Target, a helix-turn-helix protein from Sphingomonadaceae: MVRYLSLDETVSETIRILAENCRRRRAALGLSQAELAERTGIAVSHTSNIENARANPTVEILDLLAGEFGCRTAALLMPMDDEPSG

Starting binder, a nanobody (VHH): ELQLVESGGGLVQAGGSLTVSCAASGRTSNILYMAWSRQAPGKERELVAGIFNSGRTNYADTVKGRFTISRDNAKNTLYLQMNSLKPEDTAMYYCAAHQFRPDGDPYLTKYWGQGTQVTVSG

In silico complex, binder last:
């Protein structure tokens, strides 16, 4: 007999996906965290906390990030492909 | 097409207060976020405060508790009330706006004003 455990969905998995998106997309643009903060108008401490999965940002903050990354806001909440970003 | 014009800068003594304003004109629809940034001589431009169309605010740690950002949507005007001013607040203060393009582009376009000088003397 096989026992299956049901896992509750948690906000922390989505926050980890967001952190990875931000790190990879920022690196692809060649920007430091401070440079991304200046371009988006987001405080540098908040940018760092997002990338380290220590923040739960608003959708409005995600809109600013997506605008700089050149992607749709929803893309930041989806796992990225394993292929290197250009 | 969106144009931003700052005003209200000047010379003020340390410990004093000053309000700067930014009037938005032209294509003013779909502005997600407006912000004040500042640049002191020899330094990089840095965020001071921002406000979303929803009213949610975002402040740099260095100004929290001293500065208040607000906007008057009827006048399309952004304000920054600066209290307890210090000599290190001396900078050119720039208004910025992040706007979704009305031609269907989902990405934001950033616009800047020409700036207003704030000088804080001891």
């Amino acid at each position: 007999m096989v026992r299956y455990l049901s896992l509750d969905e948690t906000v922390s998995e989505t926050i980890r996906i967001l952190a990875e998106n931000c790190r990879r997309r920022r690196a692809a643009l060649g920007l430091s965290q401070a440079e991304l903060a200046e371009r988006t108008g987001i405080a540098v401490s908040h940018t760092s906390n997002i990338e380290n999965a220590r923040a739960n940002p608003t959708v409005e903050i995600l809109d600013l990030l997506a605008g700089e990354f050149g992607c749709r806001t929803a893309a930041l909440l989806m796992p990225m492909d394993d292929e290197p970003s250009g | 097409e969106l144009q931003l014009v700052e005003s209200g800068g000047g010379l003020v003594q340390a410990g004093g207060s000053l309000t700067v304003s930014c009037a938005a004109s032209g294509r003013t629809s779909n502005i997600l976020y407006m912000a004040w940034s500042r640049q002191a001589p020899g330094k990089e431009r840095e965020l001071v405060a921002g406000i979303f169309n929803s009213g949610r605010t975002n402040y740099a740690d260095t100004v929290k508790g001293r500065f208040t950002i607000s906007r008057d949507n009827a006048k399309n005007t952004l304000y920054l009330q600066m209290n307890s001013l210090k000599p290190e607040d001396t900078a050119m203060y720039y208004c910025a706006a992040h706007q979704f393009r009305p031609d269907g582009d989902p990405y934001l376009t950033k616009y800047w004003g020409q700036g207003t000088q704030v000088t804080v003397s001891g």

The site is mostly helical. The target's nonpolar I61 and L64 sit beside acidic E60 and D63, while its R39 and G41 offer backbone hydrogen bonds. Residues are numbered sequentially along each chain, not by an antibody scheme. All structures and binding effects here are computed, and none is measured. Each design is compared with the incumbent, the best so far, and only an improvement is carried forward.

Q: What comes of Y to V at position 107 and T to K at position 109, both in CDR3?

A: Predicted binding is about the same. Y107 lies against target G70 and C71 and hydrogen-bonds to the G70 backbone, whereas valine only grazes G67 and C71. Position 109 makes no lasting contact either way. The tyrosine's contacts appear dispensable.

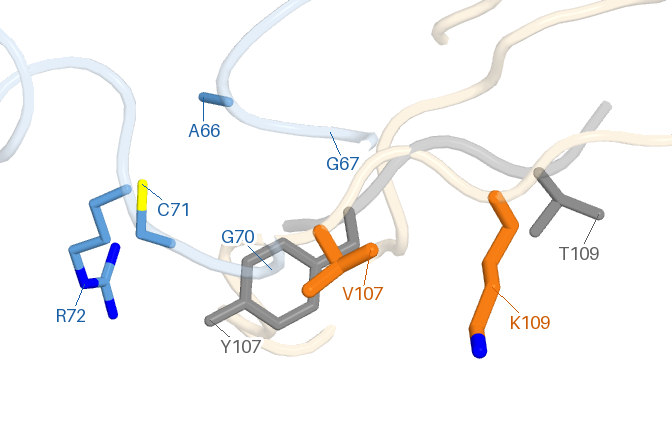
Y to V at 107 and T to K at 109 near target G67, G70 and C71, with old side chains gray, new ones orange and target residues blue. In every panel, a dashed line is a polar contact in that particular model; the text counts only contacts that most of the models share.

Q: How does CDR2 take S to T at position 54 and N to Y at position 58?

A: The design is a poorer predicted binder. S54 hydrogen-bonds to target E60, and N58 to the target's G41 backbone. Bulkier replacements may disturb these bonds, but no reliable model of the complex emerges to confirm it.

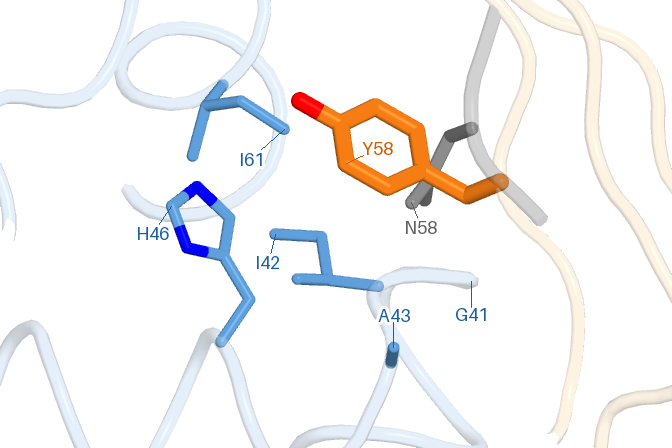
N to Y at 58 near target G41, I42 and A43.

Q: What about Y to R at position 33, in CDR1, with S to Y at position 54?

A: This too is a poorer predicted binder, and its placement is uncertain. Y33 rests on target G41 and L64 and bonds to the G41 backbone. A charge may suit that partly nonpolar spot badly, though replacing serine beside target E60 could also be responsible.

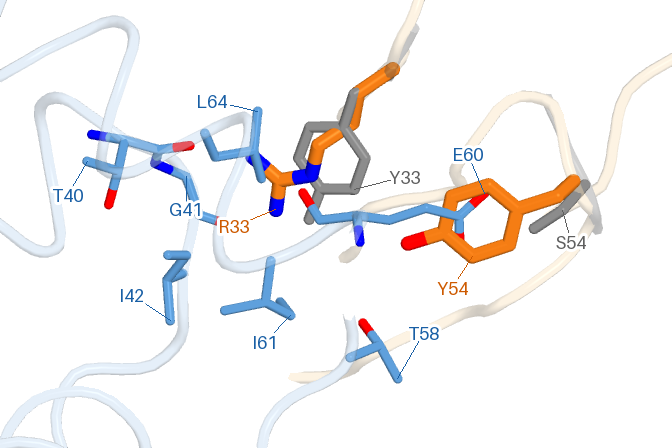
Y to R at 33 and S to Y at 54, overlaid on the incumbent's pose near target G41, E60 and L64.

Q: What follows from H to T at position 98 and K to W at position 110, in CDR3?

A: A poorer predicted binder results, with no dependable pose. In the incumbent, H98 touches target T40 and L64, and K110 hydrogen-bonds to the target's R39 backbone. Threonine may be too short, or tryptophan unable to mimic lysine's flexible reach.

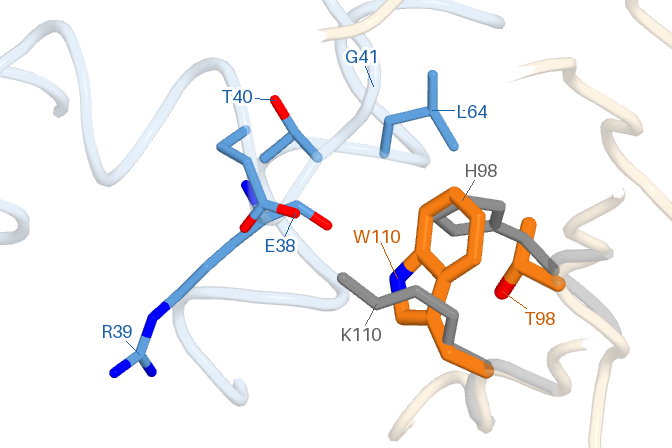
H to T at 98 and K to W at 110, overlaid on the incumbent's pose near target R39, T40 and L64.

Q: How does F to L at position 52, in CDR2, fare with Y to I at position 107?

A: The pair makes a poorer predicted binder. It removes one ring from target E60, I61 and L64 and another from target G70 and C71. The new side chains cannot be placed reliably, so the cause stays open.

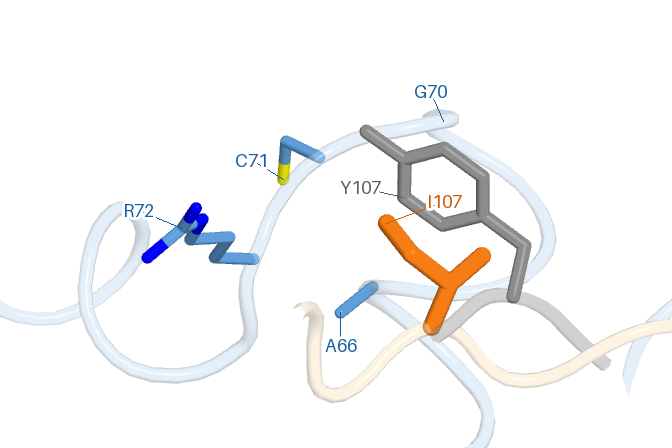
Y to I at 107 near target G70, C71 and R72.

Q: And F to A at position 52 with S to N at position 54?

A: Again the design is a poorer predicted binder, without a trustworthy pose. Alanine may leave target I61 and L64 uncovered, and asparagine may not reproduce serine's bond to target E60.

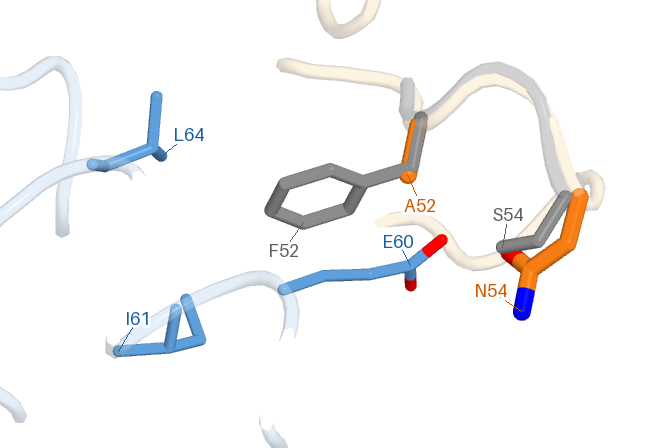
F to A at 52 and S to N at 54, overlaid on the incumbent's pose near target E60, I61 and L64.

Q: What happens with F to H at position 52 and N to S at position 58?

A: They yield a poorer predicted binder whose contacts are unresolved. Histidine is a more polar partner for target I61 and L64, and serine may fall short of the target's G41 backbone.

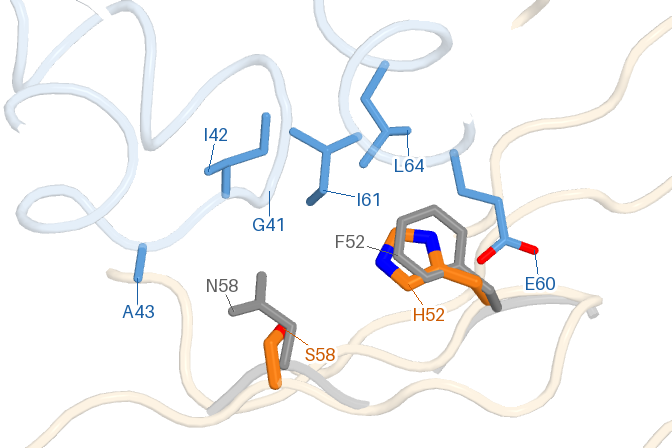
F to H at 52 and N to S at 58, overlaid on the incumbent's pose near target G41, I61 and L64.

Q: What of L to K at position 32, in CDR1, with F to N at position 52?

A: This is a poorer predicted binder, with no settled pose. L32 touches target D63 and L64, and F52 also meets L64. Although lysine could pair with an acid, two polar replacements plausibly cost too much nonpolar contact.

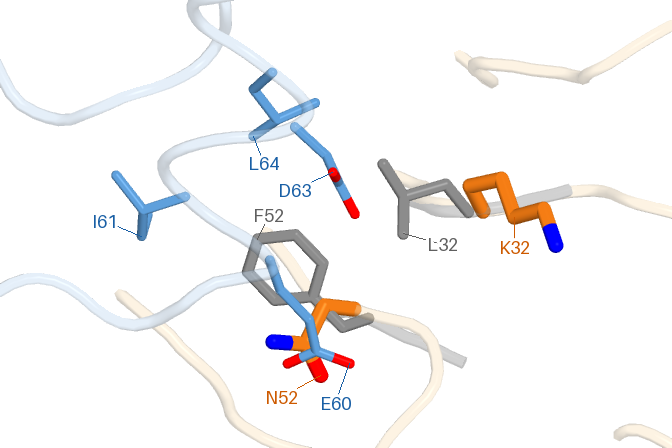
L to K at 32 and F to N at 52, overlaid on the incumbent's pose near target E60, D63 and L64.

Q: What does N to S at position 53, in CDR2, do alone?

A: It gives a better predicted binder, which becomes the incumbent. Asparagine has no stable contact, and serine only brushes target E60, so the contacts do not explain the gain.

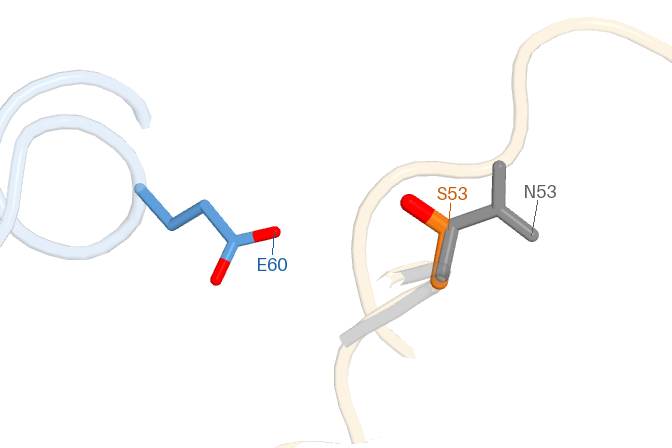
N to S at 53 near target E60.

Q: How do F to L at position 52 and F to Y at position 100, in CDR3, fare together?

A: The combination is a poorer predicted binder. F52 lies on the patch around target I61, and F100 against target D63. With no credible new pose, neither mutation can be singled out.

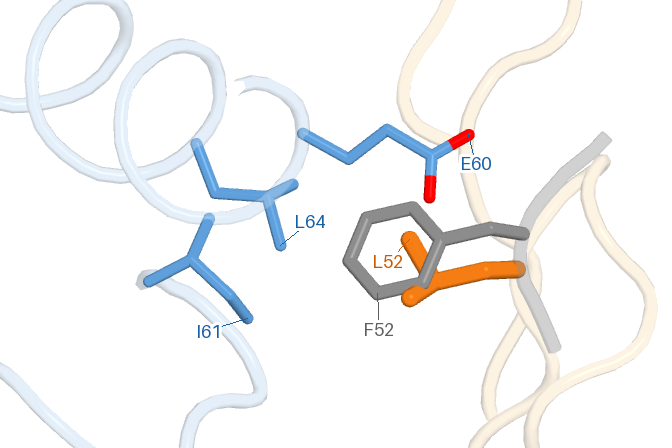
F to L at 52 near target E60, I61 and L64.

Q: What is the effect of R to F at position 56, in CDR2?

A: The design is a poorer predicted binder and cannot be positioned with confidence. R56 leans on target T58 and forms a salt bridge with target E60. Phenylalanine cannot pair with that charge, which probably explains the loss.

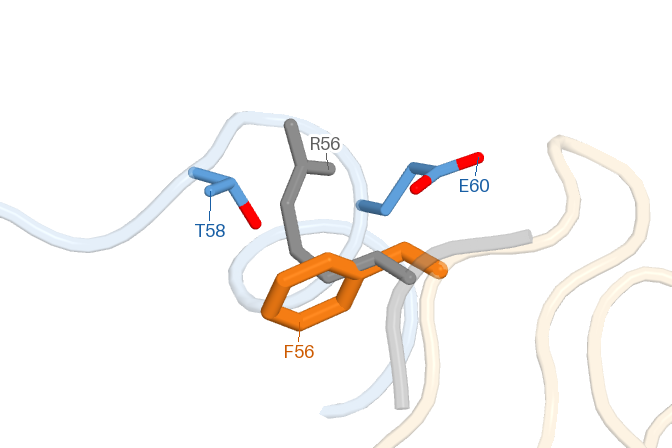
R to F at 56 near target T58 and E60.

Q: Where do Y to L at position 33 and F to Y at position 100 lead?

A: They produce a better predicted binder, and both join S53 in the incumbent. L33 gives up the backbone hydrogen bond but still rests on target G41 and L64. Y100 keeps its contact with target D63 and adds a hydrogen bond, a natural role for its hydroxyl. In the framework, S37 gains a bond to target E38 while R45 loses its salt bridge there. Either mutation, or both, may supply the gain.

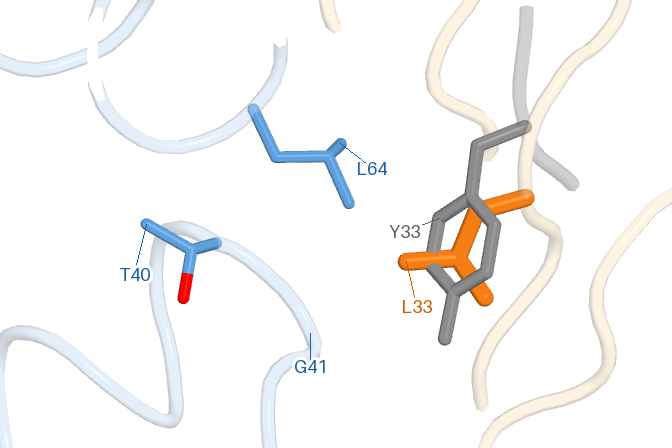
Y to L at 33 near target T40, G41 and L64.

Q: What about L to K at position 33 with S to R at position 53?

A: The result is a far poorer predicted binder. K33 bonds to the target's G41 backbone and R53 forms a salt bridge with target E60, but position 33 no longer touches target L64. New polar contacts apparently need not repay lost nonpolar packing and the cost of partly burying charges.

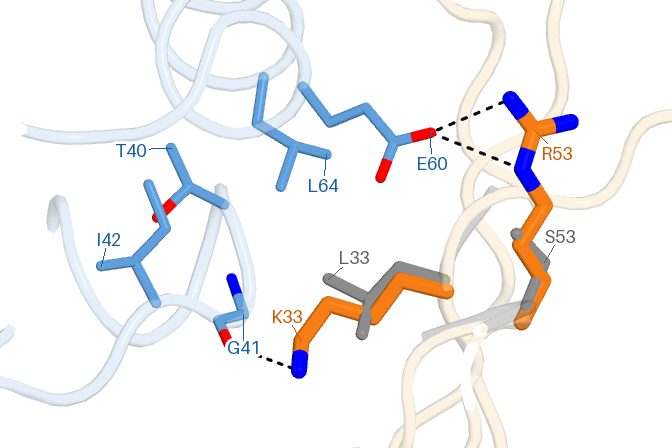
L to K at 33 and S to R at 53 near target G41, E60 and L64.

Q: How does H to Q at position 98 fare by itself?

A: It makes a far poorer predicted binder, with no reliable pose. Glutamine can hydrogen-bond much as histidine does, so the ring's fit against target T40 and L64 may be what matters.

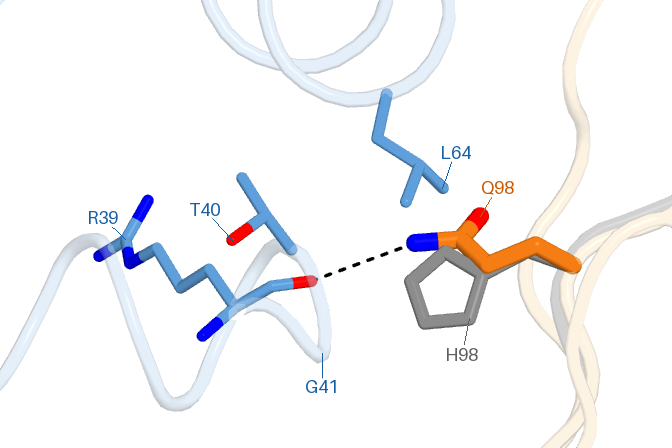
H to Q at 98 near target R39, T40 and L64.

Q: What does F to L at position 52 do alone?

A: Predicted binding is essentially unchanged, and the incumbent stays. Firm contact with target I61 and L64 becomes glancing, while S53 gains a hydrogen bond to target E60 and N58 gains one to the target's A43 backbone. These shifts may offset each other.

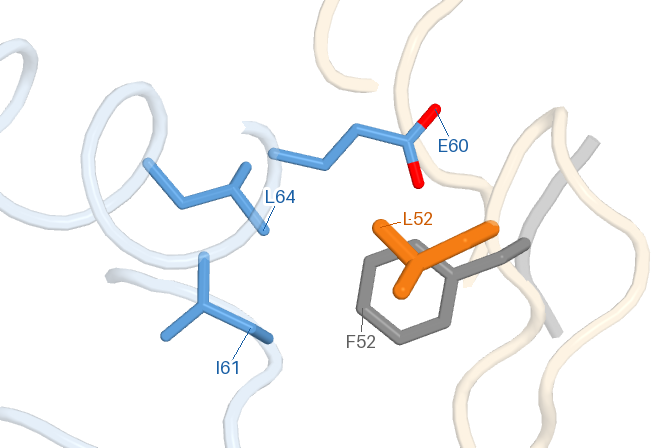
F to L at 52 near target E60, I61 and L64.

Q: How does this incumbent take F to L at position 52 with Y to I at position 107?

A: Now the pair gives a better predicted binder, and both mutations are kept. L52 only skims the target. Y107 touches target C71 and R72 and bonds to the R72 backbone, whereas I107 lies against target D63. Binder R45 regains its salt bridge to target E38, and N58 bonds to the target's A43 backbone. Since L52 alone is neutral, I107 seems to tip the balance, at least alongside it. The same pair harms the starting design, so its effect depends on the surrounding sequence.

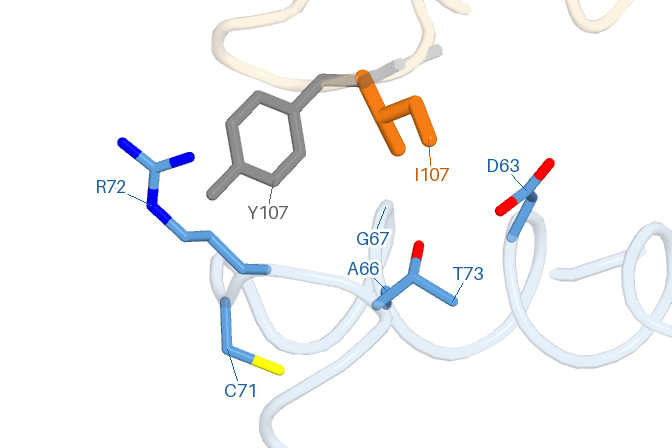
Y to I at 107 near target D63, C71 and R72.

The best design overall: ELQLVESGGGLVQAGGSLTVSCAASGRTSNILLMAWSRQAPGKERELVAGILSSGRTNYADTVKGRFTISRDNAKNTLYLQMNSLKPEDTAMYYCAAHQYRPDGDPILTKYWGQGTQVTVSG

It carries L33, L52, S53, Y100 and I107 and is a far better predicted binder than the start, though its modelled interface is only moderately certain.

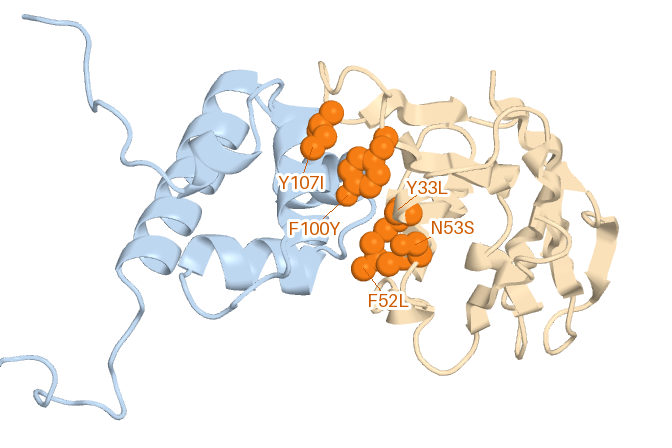
The whole final complex, with the target pale blue, the binder pale orange and mutated side chains as orange spheres.

The predictions favor covering target L64 with binder L32, L33, H98 and L108, and surrounding that patch with polar partners: Y100 for target D63, N58 for the target's G41 and A43 backbone, K110 for its R39 backbone and E68, and framework S37 and R45 for its E38. They also favor serine at 53 and, once the other mutations are present, leucine at 52 with isoleucine at 107.

They disfavor glutamine for H98 and phenylalanine for R56, although R56 has no steady contact in the final model. On the less direct evidence of paired mutations, they also disfavor a positive charge at 33, a tiny or polar residue at 52, and replacing S54 or N58.